The target is a putative archaeal transcription regulator with a winged helix DNA-binding domain.

Target sequence: MEEKLIKAVSHIKASKYRYKIMISISNKIKLPSEISRDVGIRLNHVSAVLNDLKSHELVECLNEDAKKGRLYKLTKLGKNAIQIIDDQH

Starting binder sequence: NERERRRRRIREMREALRRSEDLEDLKAFVKKALLEELQDVFERLEAAGGDDPEEERALRRYLDLLDRMYDAESLTEAKNILREALAEAEAEQ

Predicted complex (target, then binder):
């Protein structure tokens, strides 16, 4: 297992909300409001976690310049890390 | 104006469908076009107060196409997605 992938898995496992937000997205493209509804937490909390996940290259924003309607997708690293976590259970 | 932007985008999509020979160039073009369509749908949905089933369906269709384009691995696949995007944009005229 690559060291970058090991670090990603550890980062996701350190917070249930990181995991839940990434599972809410999965293989889709989602708005923060959709994630907020799926996970059951406030939008500003979703935004903070999304910024953290983005800084670790686990998610990407597809339209950074948009004032509203920012869209998020898991990166390949993020998808791979989630798969490893799910395979361990 | 949104109608004029959409007409221009439709012309560009038709041209890309005919002339593109490079997968990554086509993917980049179509991703940009779909994001522009999504922005237009988003603005219409906001103007409607966020509760418009037809705009919600359009949003889901464009999101599906965009997700598929990210995963496309062949020029044939990418062109098929572009054809669907073009058909969707033309139906909205």
């Amino acid at each position: 297992m690559e060291e970058k992938l090991i670090k990603a898995v550890s980062h996701i496992k350190a917070s249930k909300y990181r995991y839940k937000i990434m599972i809410s997205i999965s293989n889709k493209i989602k708005l923060p409001s959709e994630i907020s509804r799926d996970v059951g937490i406030r939008l500003n909390h979703v935004s903070a976690v999304l910024n953290d996940l983005k800084s670790h290259e686990l998610v990407e924003c597809l339209n950074e310049d948009a004032k509203k309607g920012r869209l998020y997708k898991l990166t390949k690293l993020g998808k791979n890390a989630i798969q490893i976590i799910d395979d361990q259970h | 104006n949104e109608r004029e932007r959409r007409r221009r985008r439709i012309r560009e999509m038709r041209e890309a469908l005919r002339r593109s020979e490079d997968l990554e160039d086509l993917k980049a073009f179509v991703k940009k076009a779909l994001l522009e369509e999504l922005q237009d749908v988003f603005e219409r949905l906001e103007a409607a107060g966020g509760d418009d089933p037809e705009e919600e369906r359009a949003l889901r269709r464009y999101l599906d196409l965009l997700d598929r384009m990210y995963d496309a691995e062949s020029l044939t696949e990418a062109k098929n997605i572009l054809r669907e995007a073009l058909a969707e944009a033309e139906a909205e005229q």

All structures and outcomes described here are computed rather than measured, and may not reflect real binding.

For the binder carrying F42Y, L66V and D67Y, association with the target is predicted to be disfavored relative to the starting design, which remains the template. In the template, F42 on helix 2 rests against target L31, K68 and G69. On helix 3, L66 and D67 both lie against target I29, and D67 forms a salt bridge with target K73. The mutant has no reliable pose, so the loss cannot be traced to the added hydroxyl, the shortened hydrophobic side chain or the removed charge.

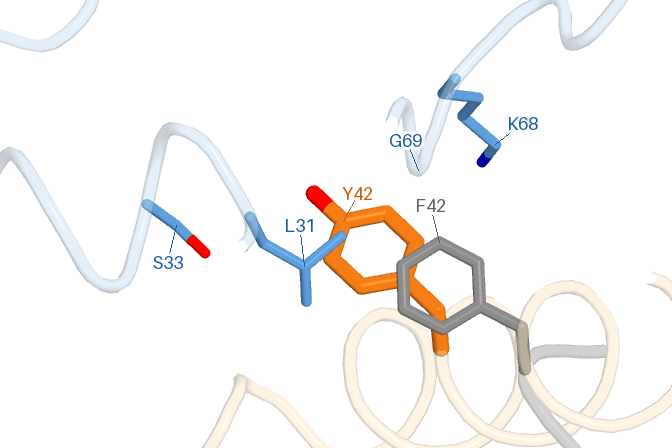
Binder substitution F42Y near target L31, S33, K68 and G69, with the old side chain in gray, the new one in orange and target residues in blue. Dashes in these pictures mark polar contacts in a single prediction; the description keeps to bonds found in a majority of the models.

The helix 2 substitutions L35V, Q39I and E46Y appear detrimental to predicted binding. Binder L35 only grazes target L62, N63 and L71, and Q39 grazes target A66 and K68, whereas E46 lies along K68 and pairs with its charge. The mutant cannot be placed with confidence. Losing the salt bridge is one plausible cause, and another is that valine and isoleucine suit a helix less well than the residues they replace.

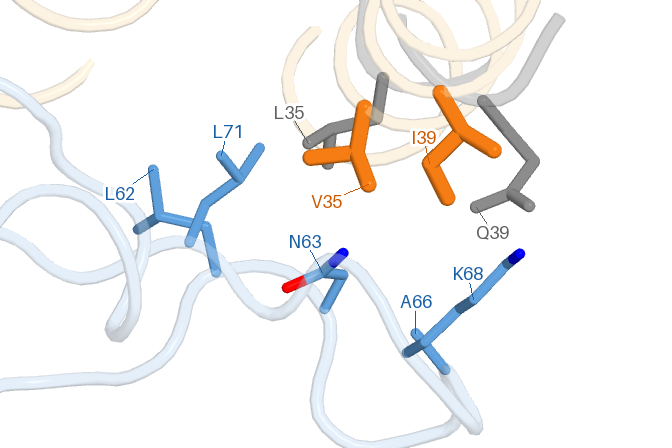
Binder substitutions L35V and Q39I, with target L62, N63, A66, K68 and L71.

With F42I and L63M, the binding prediction improves, and this mutant becomes the template. Isoleucine at 42 keeps the contact with target G69 but gives up L31 and K68. On helix 3, L63 lay against target I29 and L71, and the methionine instead reaches target L31. Its long, flexible side chain may cover hydrophobic surface that the phenylalanine vacates, although neither substitution is tested alone.

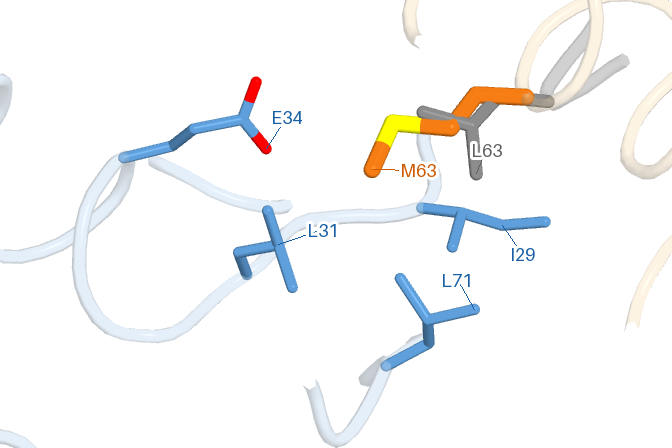
Binder substitution L63M, with target I29, L31, E34 and L71.

Upon substitution with I42Q, M63H and Y70F, the complex is expected to form far less readily, and no dependable pose emerges. In the template, I42 touches target G69, M63 touches target L31, and Y70 on helix 3 sits against target L62 and K73. The mutant puts polar side chains at two hydrophobic contacts, where burial would probably be costly, and also removes the hydroxyl of Y70.

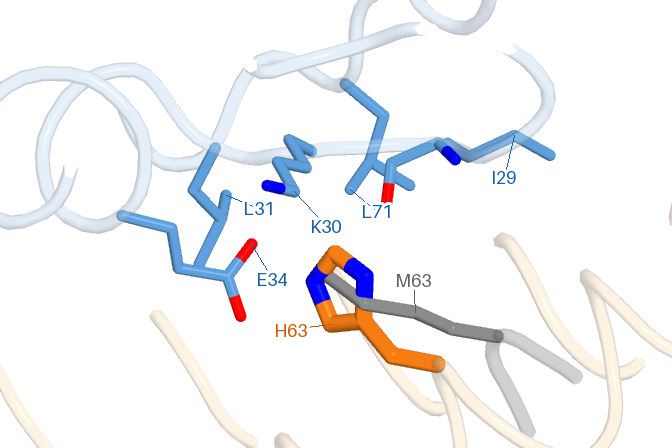
Binder substitution M63H, with target I29, K30, L31, E34 and L71.

The model suggests that F29A and Q39G, when placed in the template, are unfavorable to binding. Binder position 29 on helix 2 has no persistent target contact as either residue, and glycine at 39 loses only the glancing contacts of glutamine with target N63, A66 and K68. The interface explains little here. Removing a large hydrophobic side chain and introducing a flexible glycine may instead destabilize the helix.

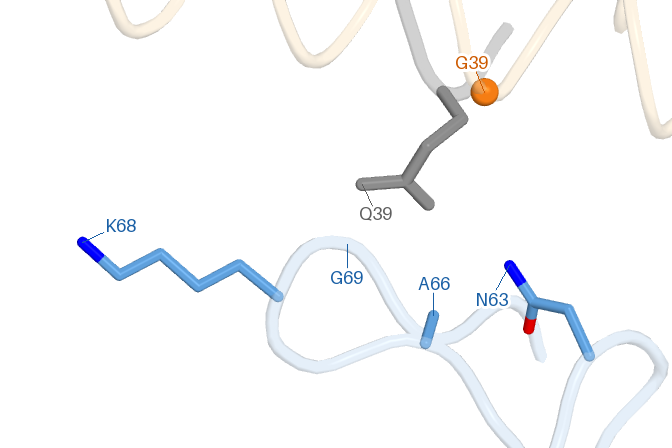
Binder substitution Q39G, with target N63, A66, K68 and G69.

For the binder carrying Q39Y and L66Y, predicted association is strongly disfavored relative to the template. Tyrosines replace a glutamine that skims target N63, A66 and K68 and a leucine that rests on target I29, and the mutant finds no reliable pose. Crowding is a possible cause. Both this mutant and the one containing L66V fare poorly, which hints that leucine fits I29 well, but each carries other changes.

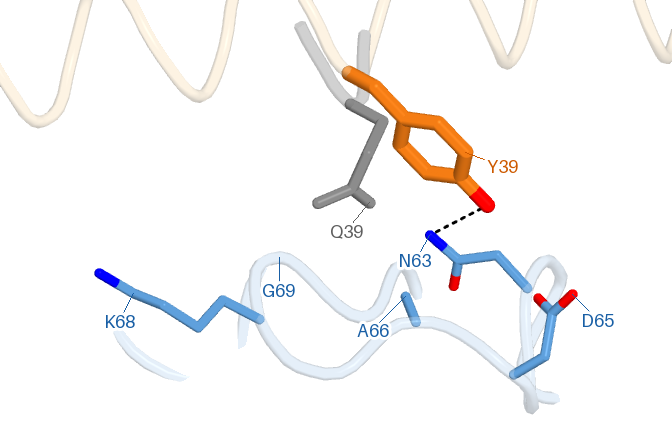
Binder substitution Q39Y, with target N63, D65, A66, K68 and G69.

Together, L35I, Q39Y and Y70L appear inconsequential for predicted binding, and the template is retained. The binder nevertheless docks differently. Position 35 moves from the fringe of target L62, N63 and L71 to that of I29 and E34. Y39 lies against target K28 and I29 and hydrogen bonds to the I29 backbone, while position 70 exchanges target L62 and K73 for L31 and K68. Tyrosine at 39 is thus tolerated in another arrangement, which says little about its fit in the original one.

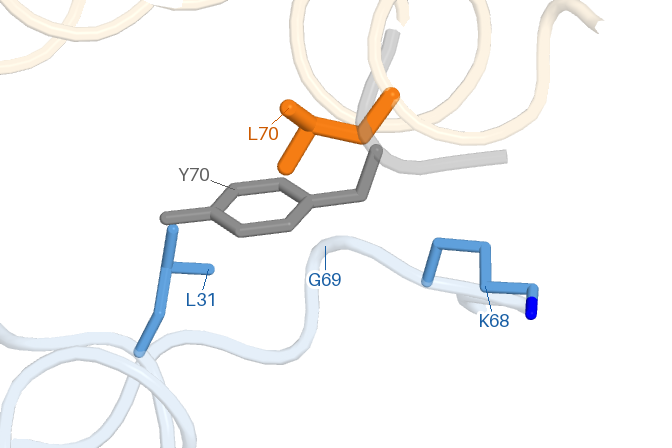
Binder substitution Y70L, with target L31, K68 and G69 and the template laid onto the mutant's pose.

With Q39F and E46D, the binding prediction weakens greatly, and the pose is uncertain. Aspartate keeps the charge of binder E46 but is one methylene shorter, so it may be less able to lie along target K68 and reach its amino group. The phenylalanine, which brings a bulky nonpolar ring to the site beside target N63, A66 and K68, could equally be responsible.

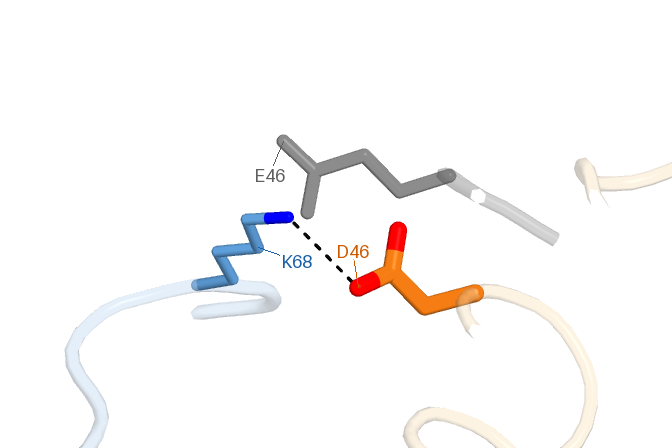
Binder substitution E46D, with target K68.

Upon substitution with L38T and E46A, the complex is predicted to form much less readily. In the template, L38 on helix 2 makes a leucine-to-leucine contact with target L71, and E46 pairs with target K68. Threonine is smaller and more polar than leucine, and alanine cannot form a salt bridge, so both interactions are probably compromised, though there is no trustworthy pose to inspect. Every replacement of E46 so far accompanies a predicted loss, always alongside other substitutions.

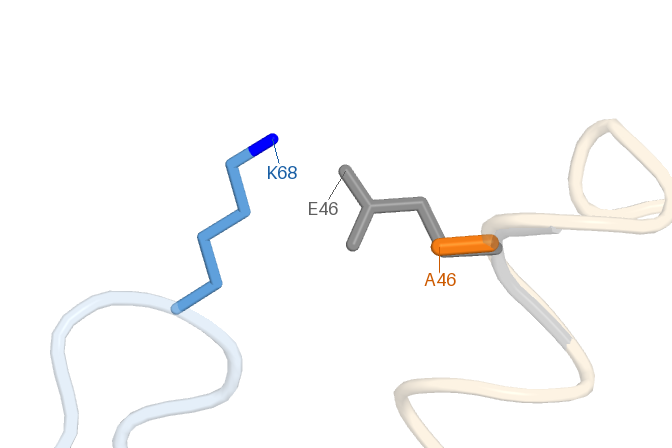
Binder substitution E46A, with target K68 and the mutant laid onto the template's pose.

It seems from the prediction that D67Y, when placed alone in the template, is highly favorable to binding, and it is carried forward. The aspartate touched target I29 and formed a salt bridge with K73. The tyrosine spreads across target N27, K28, I29 and K73 and hydrogen bonds to target N27 and K79. This site apparently gains more from a broad ring with a polar tip than from a charge pair, even though binder E46 stops packing against target K68. The same substitution was present in the first mutant, where its companions or the different template presumably masked the benefit.

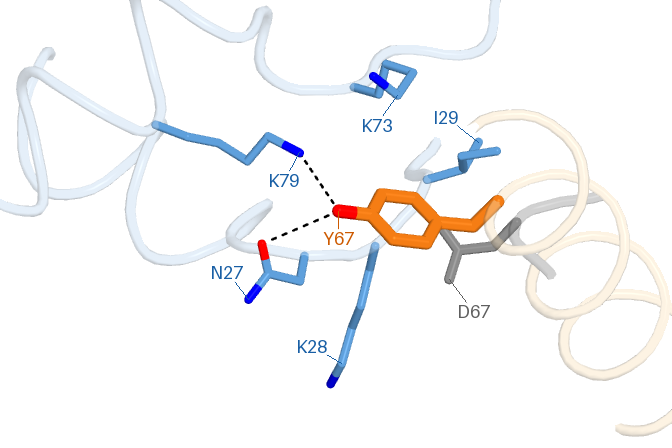
Binder substitution D67Y, with target N27, K28, I29, K73 and K79.

For the binder carrying I42Y and L59M, association is predicted to be favored over the template, and both substitutions are kept. Where isoleucine touched only target G69, tyrosine also reaches L31 and K68, restoring the contacts of the original phenylalanine. On helix 3, L59 merely brushed target L31 and E34, whereas methionine settles against L31. Elsewhere, binder L35 now rests on target L62, and binder R60 gains a salt bridge with target E34. Fuller coverage of L31 is a plausible reason for the gain. Since Y42 and Y67 coexist here, suspicion for the first mutant's result shifts toward L66V, although the surrounding sequence differs.

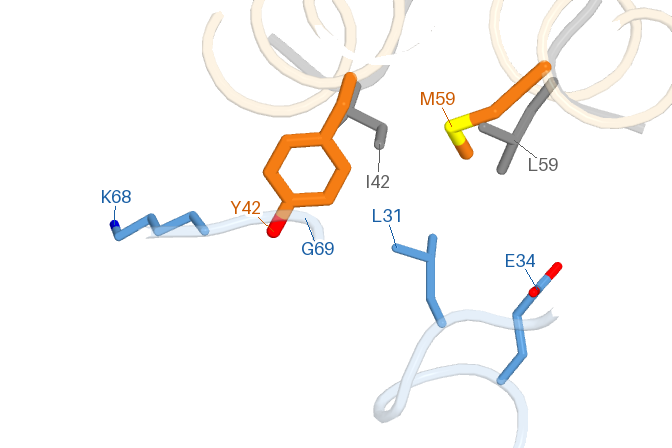
Binder substitutions I42Y and L59M, with target L31, E34, K68 and G69.

N1S appears inconsequential for predicted binding and is not adopted. Neither residue at the binder's N-terminus makes lasting contact with the target. Binder L35 no longer rests on target L62 in this mutant, which suggests that this contact is marginal.

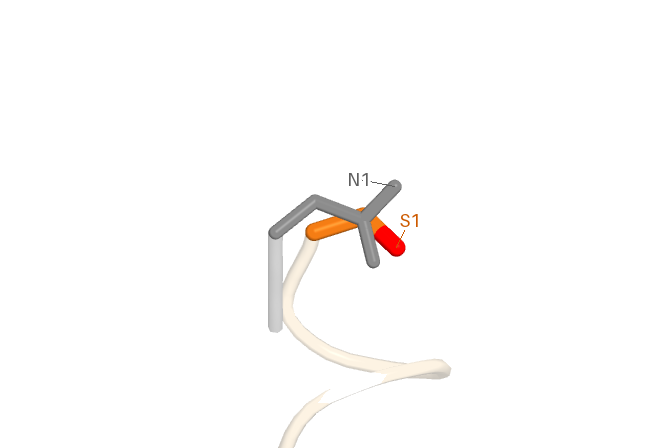
Binder substitution N1S, with no target residue close enough to be drawn.

With A78G and K79R, the binding prediction weakens relative to the template. Both positions lie on binder helix 4 and have no sustained target contact before or after, so the interface does not account for the result. Lysine to arginine conserves the charge, whereas glycine tends to loosen a helix, making an effect on the binder's own fold a reasonable guess.

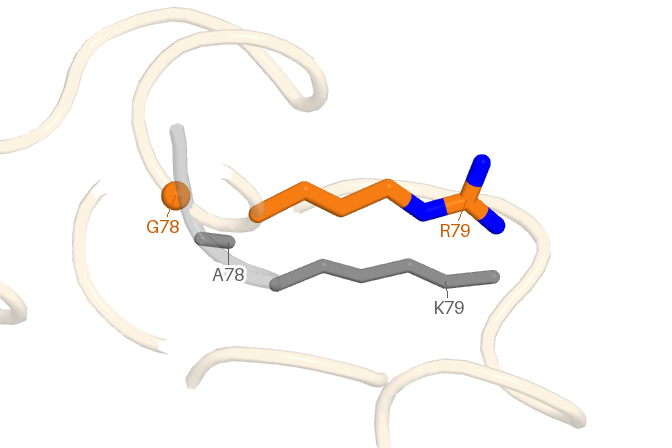
Binder substitutions A78G and K79R, with no target residue close enough to be drawn.

Upon the single substitution Y67F, the complex is expected to form less readily. Phenylalanine keeps the ring contacts with target N27, K28, I29 and K73 but loses the hydrogen bonds to target N27 and K79. Because the side chains differ only by a hydroxyl, this mutant gives the clearest indication that the polar tip of Y67 contributes beyond the packing of its ring.

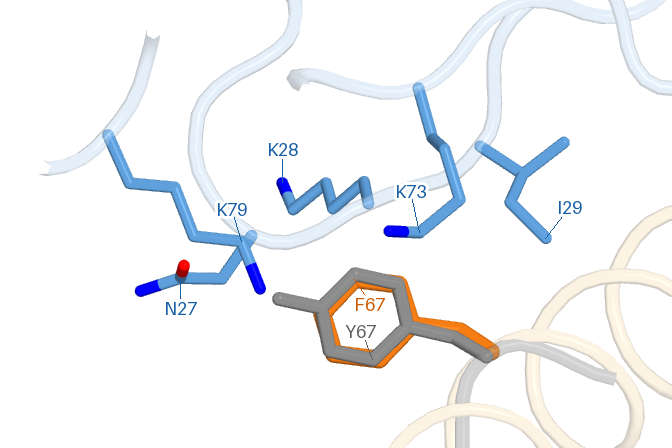
Binder substitution Y67F, with target N27, K28, I29, K73 and K79.

The model suggests that R60Q and Y67W, when placed in the template, are unfavorable to binding. R60 on helix 3 hydrogen bonds to the backbone of target I29 and forms a salt bridge with E34, whereas the shorter, neutral glutamine offers only a hydrogen bond to E34. Tryptophan at 67 still covers target N27, K28 and I29, but loses K73 and the hydrogen bonds of the tyrosine. Binder M59 also comes away from target L31. Any of these losses could contribute, and the larger ring does not appear to compensate for them.

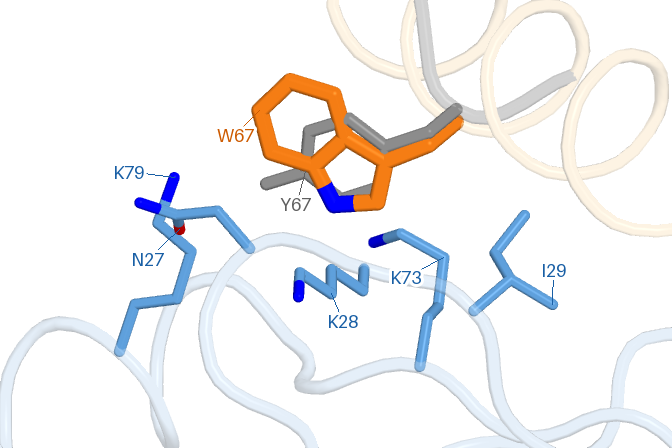
Binder substitution Y67W, with target N27, K28, I29, K73 and K79.

For the binder carrying Y42Q, R60I and Y70I, predicted association is heavily disfavored relative to the template, and the binder adopts a different pose. Position 42 leaves target L31, K68 and G69 to lie against K28 and hydrogen bond to the I29 backbone. I60 touches target L62 in place of the arginine's polar bonds to I29 and E34, and I70 has no regular contact where tyrosine covered L62 and K73. Removing two aromatic rings and a charge pair at once probably leaves too little to hold the original arrangement.

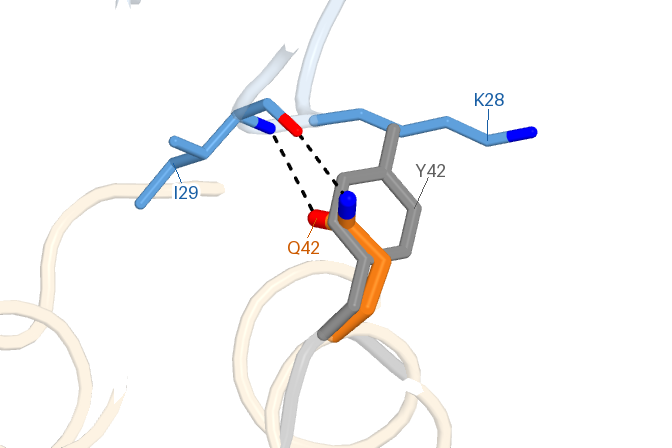
Binder substitution Y42Q, with target K28 and I29 and the template laid onto the mutant's pose.

E37D appears to make no difference to predicted binding, and the template stands. Although this position is on binder helix 2, neither acid engages the target, so shortening the side chain removes no interface contact.

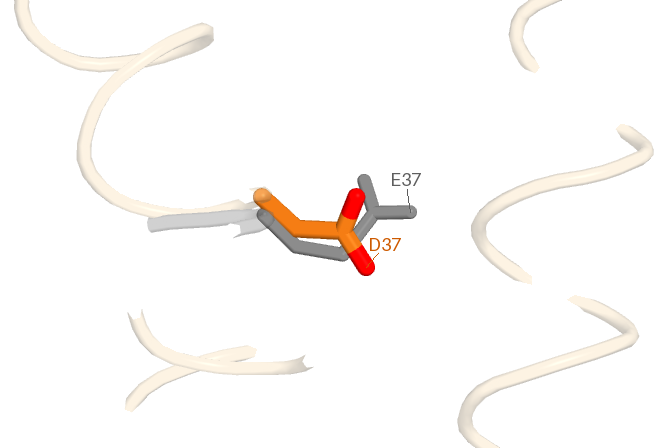
Binder substitution E37D, with no target residue close enough to be drawn.

With R7E, D22S and E43D, the binding prediction improves, and the mutant becomes the template. The positions lie on binder helix 1, in the following loop and on helix 2, respectively. None makes persistent target contact before or after, so direct contacts do not explain the gain. An indirect effect on the binder's charge or conformation is possible.

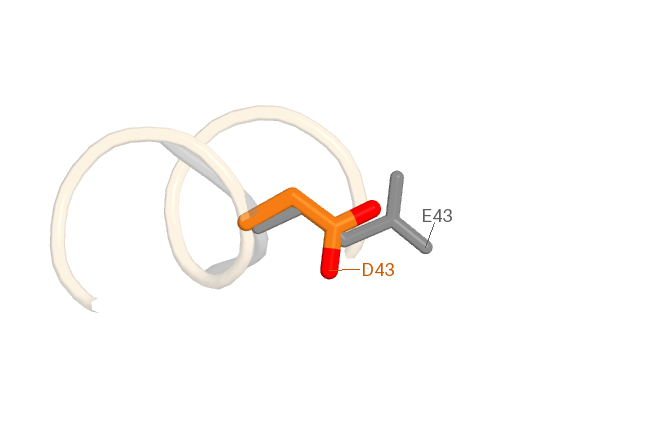
Binder substitution E43D, with no target residue close enough to be drawn.

This last mutant is the best design overall. It differs from the start by R7E, D22S, F42Y, E43D, L59M, L63M and D67Y, and is predicted to bind far better, with a confidently modelled interface.

Final binder sequence: NERERRERRIREMREALRRSESLEDLKAFVKKALLEELQDVYDRLEAAGGDDPEEERAMRRYMDLLYRMYDAESLTEAKNILREALAEAEAEQ

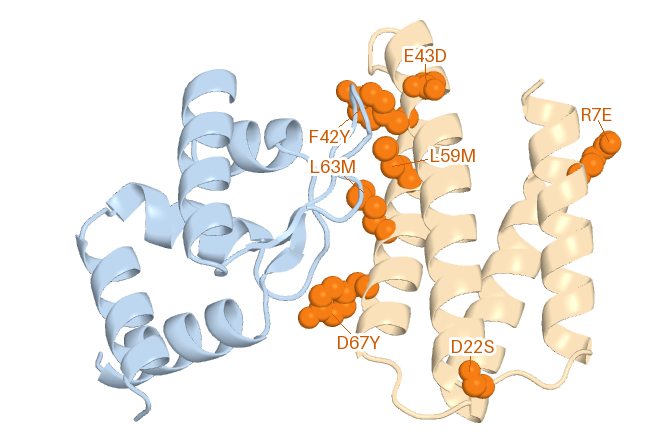
The final complex, with the target in pale blue, the binder in pale orange and the side chains that differ from the start as orange spheres.

The predictions favor a binder whose helices 2 and 3 cover the target's exposed hydrophobic residues and pair with the charges around them. The best-supported preference is tyrosine at binder position 67, with its ring against target N27, K28, I29 and K73 and its hydroxyl bonded to target N27 and K79. Aspartate and phenylalanine both do less well there.

The other preferences rest on combined substitutions or on the final model. Target L31 is covered by binder Y42 and M59, I29 by M63 and L66, L71 by L38 and M63, and L62 by Y70, so these positions call for aromatic or long hydrophobic side chains. Around them, binder R60 pairs with target E34 and bonds to the I29 backbone, and binder E46 pairs with target K68, both using long charged side chains. Binder D71 also pairs with target K79, and Q39 hydrogen bonds to the K68 backbone. The predictions argue against polar replacements at binder positions 38, 42 and 63, changes to L66, shortening or neutralizing E46 and R60, and glycine within the helices, even away from the interface.